# Mutations in an antibody Fv modelled against the thioesterase YigI

The target was the medium/long-chain acyl-CoA thioesterase YigI from Methylobacterium.

Target sequence: MTASFDPAEAGWQTVALSEFMDLIGPVWQRHTDESTHYGLLVAEKHRNRNGVAHGGVMATLLDMALGRTSSEAQGGRKQATINLDVQFLAPVQVGEFLVAECRVVRATRSIMFMHGTLRVGERVCAVAQGTWKILGA

Starting Fv, with heavy and light chains each numbered sequentially: VH: QVQLVQSGAEVKKPGSSVKVSCKASGYTFTEGPISWVRQAPGQGLEWMGRILVENGLANYAQKFQGRVTITADKSTSTAYMELSSLRSEDTAVYYCARREKETKTKPAKDYWGQGTTVTVSS VL: QSVLTQPPSASGTPGQRVTISCSGSSSKNIGGVVNWYQQLPGTAPKLLIYDDNKRARGVPDRFSGSKSGTSASLAISGLQSEDEADYYCAAPDGIFGTHVFGGGIKLTVL

In silico complex, binder last:
Amino acid sequence: MTASFDPAEAGWQTVALSEFMDLIGPVWQRHTDESTHYGLLVAEKHRNRNGVAHGGVMATLLDMALGRTSSEAQGGRKQATINLDVQFLAPVQVGEFLVAECRVVRATRSIMFMHGTLRVGERVCAVAQGTWKILGA
Amino acid sequence: QVQLVQSGAEVKKPGSSVKVSCKASGYTFTEGPISWVRQAPGQGLEWMGRILVENGLANYAQKFQGRVTITADKSTSTAYMELSSLRSEDTAVYYCARREKETKTKPAKDYWGQGTTVTVSS
Amino acid sequence: QSVLTQPPSASGTPGQRVTISCSGSSSKNIGGVVNWYQQLPGTAPKLLIYDDNKRARGVPDRFSGSKSGTSASLAISGLQSEDEADYYCAAPDGIFGTHVFGGGIKLTVL
């Protein structure tokens, strides 16, 4: 709830990112056998005027998480977003821990087709798909 | 059925290299990584590395960085682990392993090769 | 490189519940999902638990896993003589795509 979720006690670690992502952050990560999950504890700075997490914050988290998952699947090769299509399905409240889970749908020589979700617990808050260019391919 | 069959036992001299093969069958070889794990006599399990078969990219444990090379040949459905500059402490059983991901109806399962004994002695 | 610490041995009698622990370093939480393996003498390891607490295919429900902060546990209820084996935890090594095993724990069934 809003009272005191602590990502560190739940096994998450902060991740150092760009200055822009640090403004959104702190961003948390947790490695699984298949991928890295990313988390954001929604704070007051993330609110839209309706008091819930701004859709832009959710899209930013997705863009970063999908890009990093694409890069990990390519051995750390740099990636650039070609497109990102997001469906916002449920609001996210201040104090909730928003988790991005991403996967590779298909890899080609130079293009990655990606899918991702944002969840708070069992509640799916957004789904996304998009394509990433493998830089230097 | 899923099966990983490894190459036979090897006796090597210090300073040489060994290349162990792991032939996969019963599944789509490019689905998921192949991992390599070793176990010295009387010792615990030691993770060495893995390869993402689809794109050929590998990750290695820090201890083995620079001495181990893991590769895969999609045309023969075979993964390889090569360990160079062998020492007596590299004497171990070497395993390849694969995880079959869970589905909606079935939990995950691991498949392991039978193990390849590598003995390093002068 | 991160380290997973397990006690070297444990024991129990048939029918008991035993708990086997695995802890990360004090400076880091266990950084990702924890898997548990059983190794019977002379055999390859067998996956028991994945994703912290999910039982692998064919594993009896008397095996369970849990995780909290820097620590993970494997519990075996209704201990049987065939549970005498070595048990390993495994987790990511703080860098994507790399893993580490704990040192292993020998479980003796008295």

All structures and binding outcomes were computed, and none was measured.

## Step 1: heavy R99→Q + light N29→D

The predicted binding verdict for heavy R99→Q + light N29→D was much worse than for the starting sequence, which remained the parent. Heavy R99, in CDR-H3, had formed a salt bridge with target D33, while light N29, in CDR-L1, had only grazed target Q13. The variant could not be placed reliably on the target. Glutamine lacks the positive charge that pairs with aspartate, a plausible cause, although the effect of the new light-chain acid was not separated from it.

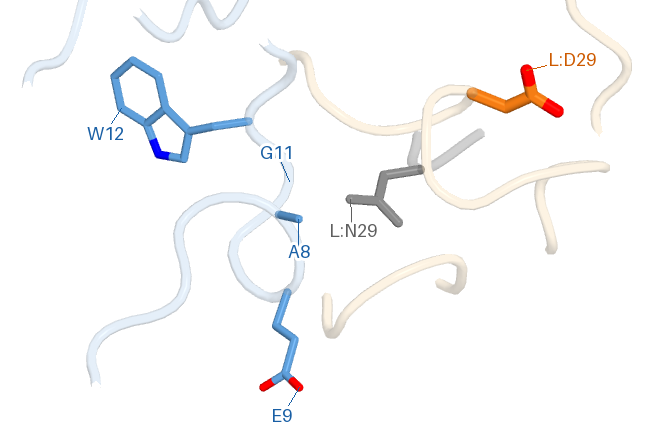
Light N29→D is laid onto the parent's pose near target A8, E9, G11 and W12, with the old side chain gray, the new one orange and target residues blue. Throughout, dashed lines are the polar contacts of just the one model drawn; a bond that most other predictions lack is treated as absent in the text.

## Step 2: light G32→I + light D52→Q

The predicted affinity of the light G32→I + light D52→Q variant sank far below that of the parent sequence, and the pair was dropped. Light G32, in CDR-L1, had brushed target H31, and light D52, in CDR-L2, had made a salt bridge with target R30. No dependable binding arrangement emerged afterwards. Neutralizing the aspartate could have released target R30, and a branched isoleucine could have crowded a site that suited glycine. Either or both may have been responsible.

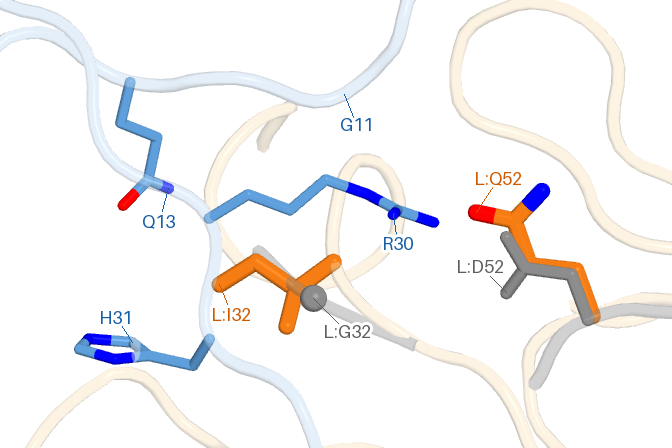
Light G32→I + light D52→Q are laid onto the parent's pose beside target G11, Q13, R30 and H31.

## Step 3: heavy R99→N

Carrying heavy R99→N, the Fv was predicted to bind the target far less readily, so the parent sequence was kept. The complex with its salt bridge to target D33 gave way to an uncertain placement. As a lone mutation, this showed the importance of heavy R99 directly. Asparagine is polar but short and neutral, and probably supplied neither the reach nor the charge that the aspartate called for.

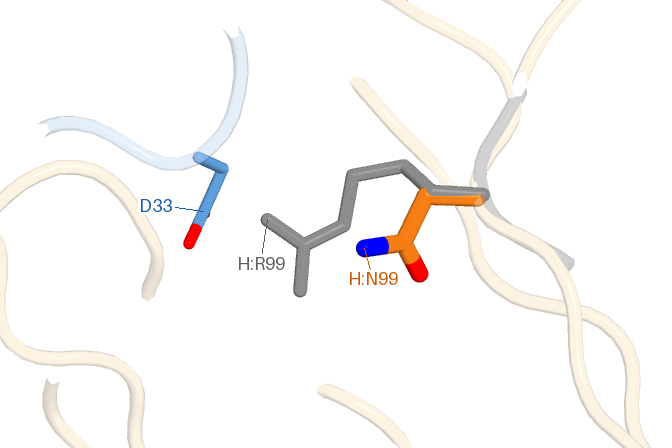
Heavy R99→N is laid onto the parent's pose next to target D33.

## Step 4: heavy R99→Y

With heavy R99→Y in place, predicted binding fell, and the mutation was not retained. Tyrosine could not reproduce the salt bridge to target D33, and the position of the Fv was again unresolved. The decline was smaller than with asparagine, for reasons the contacts did not reveal. A large side chain able to donate a hydrogen bond appeared to be no substitute for the charged arginine.

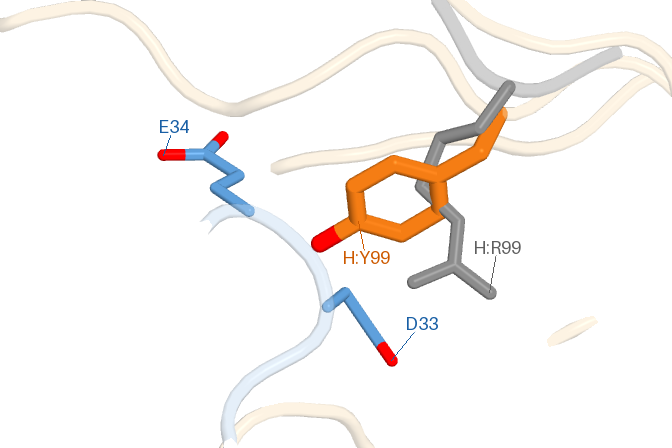
Heavy R99→Y is shown with target D33 and E34.

## Step 5: heavy R99→H + light V33→N

For heavy R99→H + light V33→N, the computed verdict was sharply worsened binding, and the parent sequence stood. Light V33, in CDR-L1, had rested against target T32 and shared a backbone-to-backbone hydrogen bond with target H31. The variant had no well-defined bound position. Histidine is shorter than arginine and mostly uncharged at neutral pH, so it was probably a poor partner for target D33. Because replacing heavy R99 was damaging by itself, the cost of light N33 could not be judged.

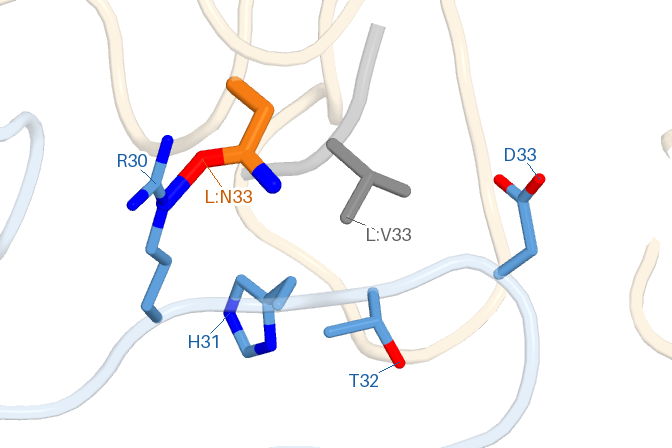
Light V33→N is shown with target R30, H31, T32 and D33.

## Step 6: heavy R99→N + light V33→H

The modelled affinity of the heavy R99→N + light V33→H variant dropped far below that of the parent sequence, and neither mutation was kept. The pair removed the arginine that bridged to target D33 and the valine that lay against target T32, leaving no trustworthy model of the complex. Heavy R99→N alone had already caused a large loss, and light H33 evidently did not rescue it.

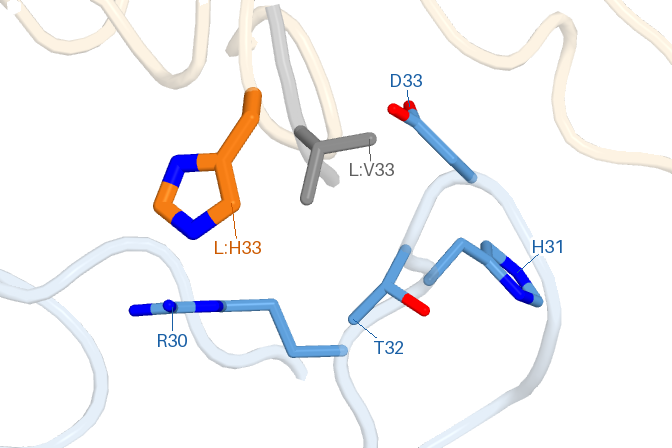
Light V33→H is shown beside target R30, H31, T32 and D33.

## Step 7: heavy L52→R

Bearing heavy L52→R, the Fv was expected to bind the target more readily, and it became the parent sequence. The leucine, in CDR-H2, had made no consistent contact, whereas the arginine just reached target A73, in a helix. Elsewhere, light G94 gained a backbone hydrogen bond to target H31, and light F96 gained packing against target E34. The arginine's own contact was slight, so the benefit may have come from a small adjustment in how the Fv sat on the target.

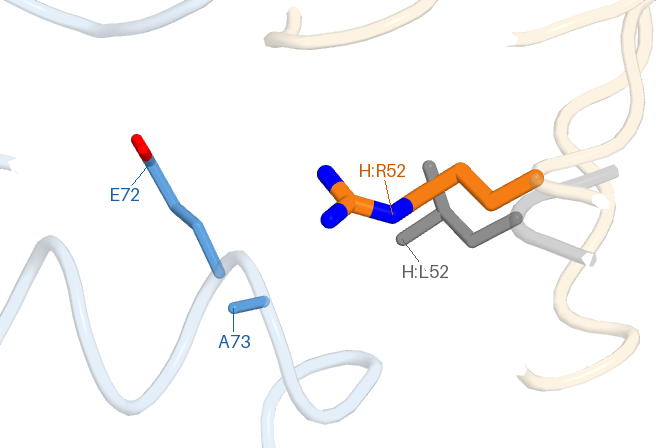
Heavy L52→R is shown with target E72 and A73.

## Step 8: heavy R52→V + light V33→Q

With heavy R52→V + light V33→Q in place, modelled binding fell, and the pair was discarded. Heavy V52 lost touch with target A73, consistent with its shorter reach. Light Q33 only skimmed target R30, giving up the backbone hydrogen bond to target H31 and the packing against target T32. Hydrogen bonds from heavy N55 to the backbone of target A73 and from light N35 to target D33 also disappeared. A compact valine at light position 33 may help the backbones meet, but the two mutations were not tested apart.

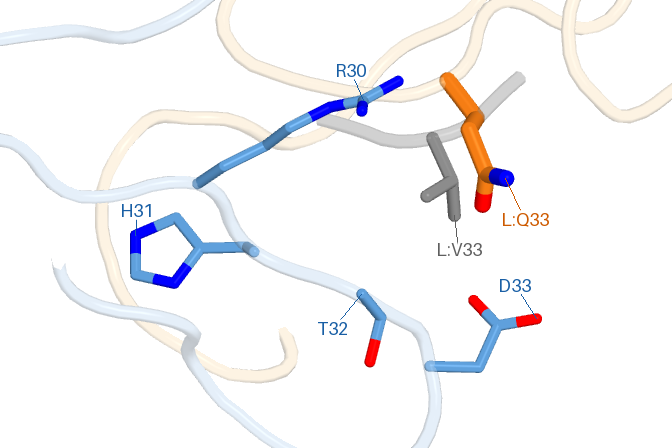
Light V33→Q is shown with target R30, H31, T32 and D33.

## Step 9: light N29→Y

The predicted binding verdict for light N29→Y was essentially unchanged, and the asparagine was retained. In this parent sequence, light N29 hydrogen-bonded to the backbone of target A8. Tyrosine instead lay against target A8 and Q13, while the backbone hydrogen bond from light G94 to target H31 was lost. The added aromatic packing seems to have roughly offset the polar losses.

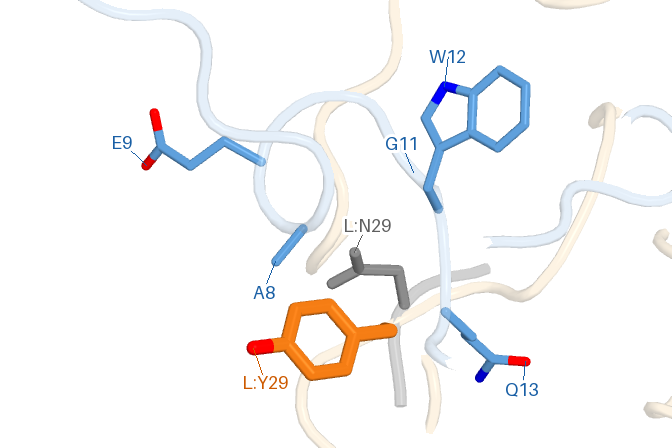
Light N29→Y is shown with target A8, E9, G11, W12 and Q13.

## Step 10: light F96→I

The computed affinity of the light F96→I variant sank below that of the parent sequence, which was kept. The phenylalanine, in CDR-L3, had spread across target E34, S35 and E72, but the smaller isoleucine met only target E72. Heavy R52 gained a hydrogen bond to the backbone of target E34, heavy L57 shifted from target Q74 to A107, and light H99 settled against target D33. Meanwhile, heavy N55 and light G69 lost their hydrogen bonds to the backbones of target A73 and E9, respectively. In this background, the new contacts apparently did not repay the losses.

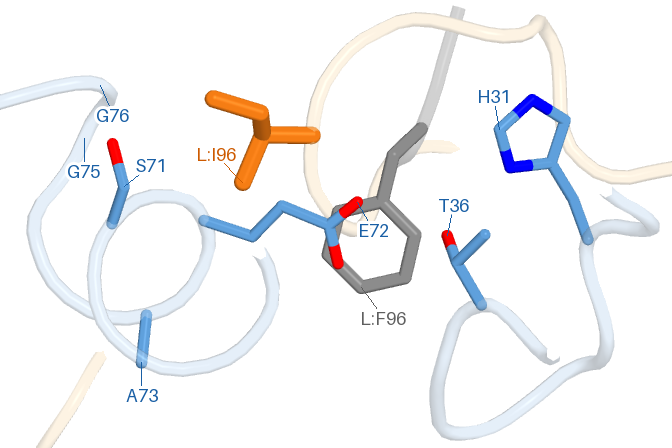
Light F96→I is shown with target H31, T36, S71, E72, A73, G75 and G76.

## Step 11: light V33→H + light P92→S

Given light V33→H + light P92→S, the Fv was predicted to bind much less readily, and the parent sequence stayed as it was. Light V33 had engaged target H31 and T32, and light P92, in CDR-L3, had pressed against target H31. The variant found no reliable placement, even with heavy R99 intact. Histidine adds bulk and polarity, while serine removes proline's rigidity and nonpolar ring, so either could have disturbed the fit around target H31.

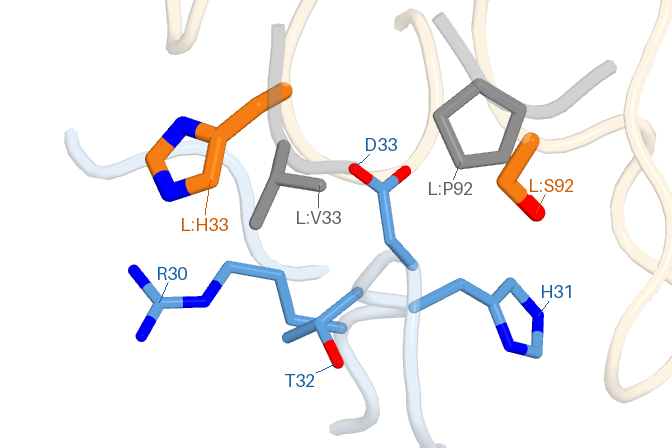
Light V33→H + light P92→S are shown with target R30, H31, T32 and D33.

## Step 12: heavy N55→F + light I95→K

With heavy N55→F + light I95→K in place, predicted binding rose, and both mutations entered the parent sequence. Heavy N55, in CDR-H2, had hydrogen-bonded to the backbone of target A73. The phenylalanine instead lay along a target strand at V104, V105, R106 and A107. Light I95, in CDR-L3, had grazed target H31, whereas the lysine made no lasting contact.

Heavy R52 and L57 now packed against target A73, and heavy N59 hydrogen-bonded to the backbone of target E72. Heavy L57 left target Q74, light G69 lost its backbone bond to target E9, and light K67 no longer sat near the like-charged target R30. Covering a largely nonpolar stretch of strand with an aromatic ring was a plausible source of the gain, although neither mutation was tested alone.

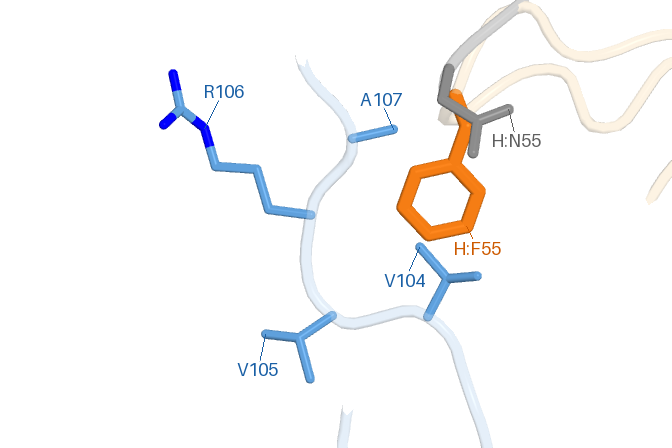
Heavy N55→F is shown with target V104, V105, R106 and A107, with the previous binder laid onto the variant's pose.

## Step 13: light I30→L + light F96→I

For light I30→L + light F96→I, the computed verdict was improved binding, and the pair was carried forward. Light I30, in CDR-L1, had faintly contacted target G11 and Q13, and leucine brushed only the latter. Light F96 had packed against target E72, whereas isoleucine sat against target G75. Light P92 gained packing with target T32, and light H99 gained a hydrogen bond to the backbone of target D33. Packing was lost between heavy L57 and target A73 and between light N29 and target Q13.

Light F96→I had been unfavorable in step 10. Here the ring no longer covered target E34 and S35, so replacing it may have cost less. A contribution from light L30 was also possible.

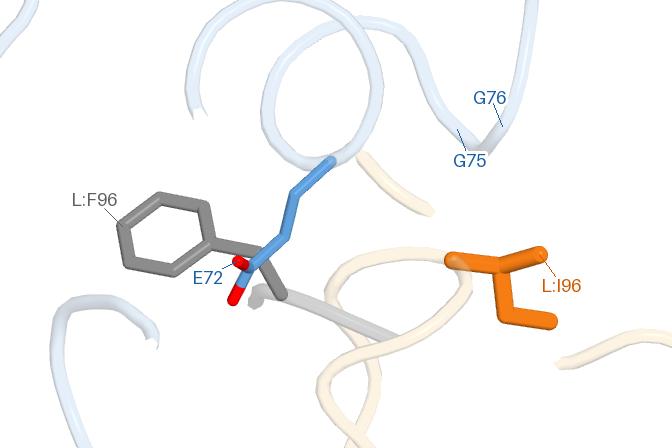
Light F96→I is shown with target E72, G75 and G76, with the previous binder laid onto the variant's pose.

## Step 14: heavy A58→T

The expected affinity of the heavy A58→T variant stayed about level with that of the parent sequence, and the mutation was not adopted. The alanine, in CDR-H2, had no persistent contact, and threonine came only into marginal contact with target A73. The position probably lay too far toward the edge of the interface for this modest change to matter.

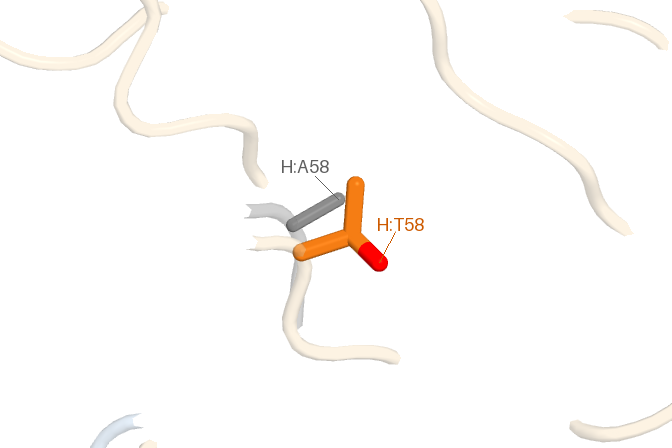
Heavy A58→T is shown with no target residue close enough to be drawn.

## Step 15: heavy N59→P + light G32→A

Carrying heavy N59→P + light G32→A, the Fv was predicted to bind less readily, and the pair was rejected. Heavy N59, in CDR-H2, had hydrogen-bonded to the backbone of target E72, while proline merely skimmed target G75. Light A32 packed against target H31, which glycine had only brushed. Heavy L57 and light P92 also gained packing, against target A73 and D33 respectively. Proline cannot donate a hydrogen bond and restricts the backbone, which may have outweighed these additions. A preference for glycine at light position 32 would also fit both this result and step 2.

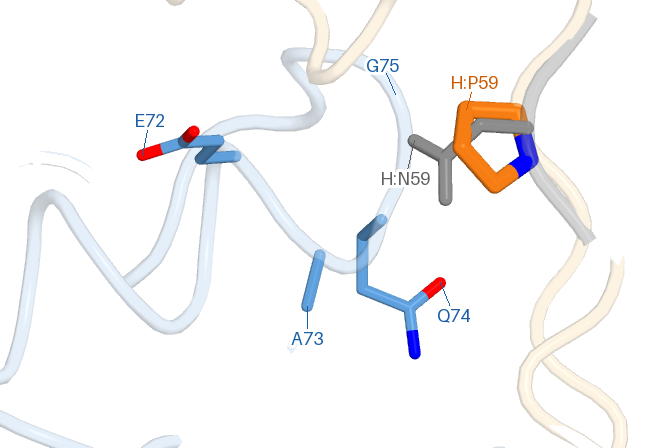
Heavy N59→P is shown with target E72, A73, Q74 and G75.

## Heavy L52→R + heavy N55→F + light I30→L + light I95→K + light F96→I

The best design overall was the step 13 variant, which combined these five mutations. Its predicted binding was far better than that of the starting Fv, and its modelled interface was well defined.

Final sequence: VH: QVQLVQSGAEVKKPGSSVKVSCKASGYTFTEGPISWVRQAPGQGLEWMGRIRVEFGLANYAQKFQGRVTITADKSTSTAYMELSSLRSEDTAVYYCARREKETKTKPAKDYWGQGTTVTVSS VL: QSVLTQPPSASGTPGQRVTISCSGSSSKNLGGVVNWYQQLPGTAPKLLIYDDNKRARGVPDRFSGSKSGTSASLAISGLQSEDEADYYCAAPDGKIGTHVFGGGIKLTVL

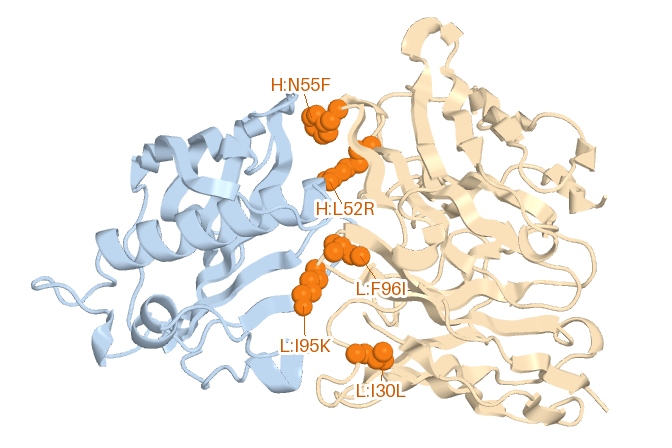
The whole final complex is shown with the target pale blue, the binder pale orange and the side chains that differ from the start as orange spheres.

The predictions favored a binder that matched the charges and backbone of target R30 to E34. The clearest requirement was a long, positive side chain at heavy position 99, where arginine paired with target D33. Heavy K101 paired with target E34 and light D52 with target R30, while heavy R50, light N35 and light H99 hydrogen-bonded to target D33. Of these supporting residues, only light D52 was mutated, and never alone. Compact, nonpolar light V33 and P92 fitted against target H31 and T32, with light G31 and V33 bonding backbone to backbone with target H31. Light D51 sat near the like-charged target D33, a possible liability that went untested.

Around the target's helix and the V104 to A107 strand, the predictions favored a long arginine at heavy position 52, against target A73. The preferred combination also placed aromatic heavy F55 and aliphatic heavy L57 on the strand, with hydrogen-bonding heavy N59 at target E72. Light position 96 packed through a hydrophobic side chain, and the choice between phenylalanine and isoleucine depended on the surrounding sequence.

The predictions argued most directly against neutral replacements for heavy R99. On the evidence of paired mutations only, they also disfavored polar residues at light positions 33 and 92, larger residues at light position 32, loss of the acid at light position 52, and proline at heavy position 59.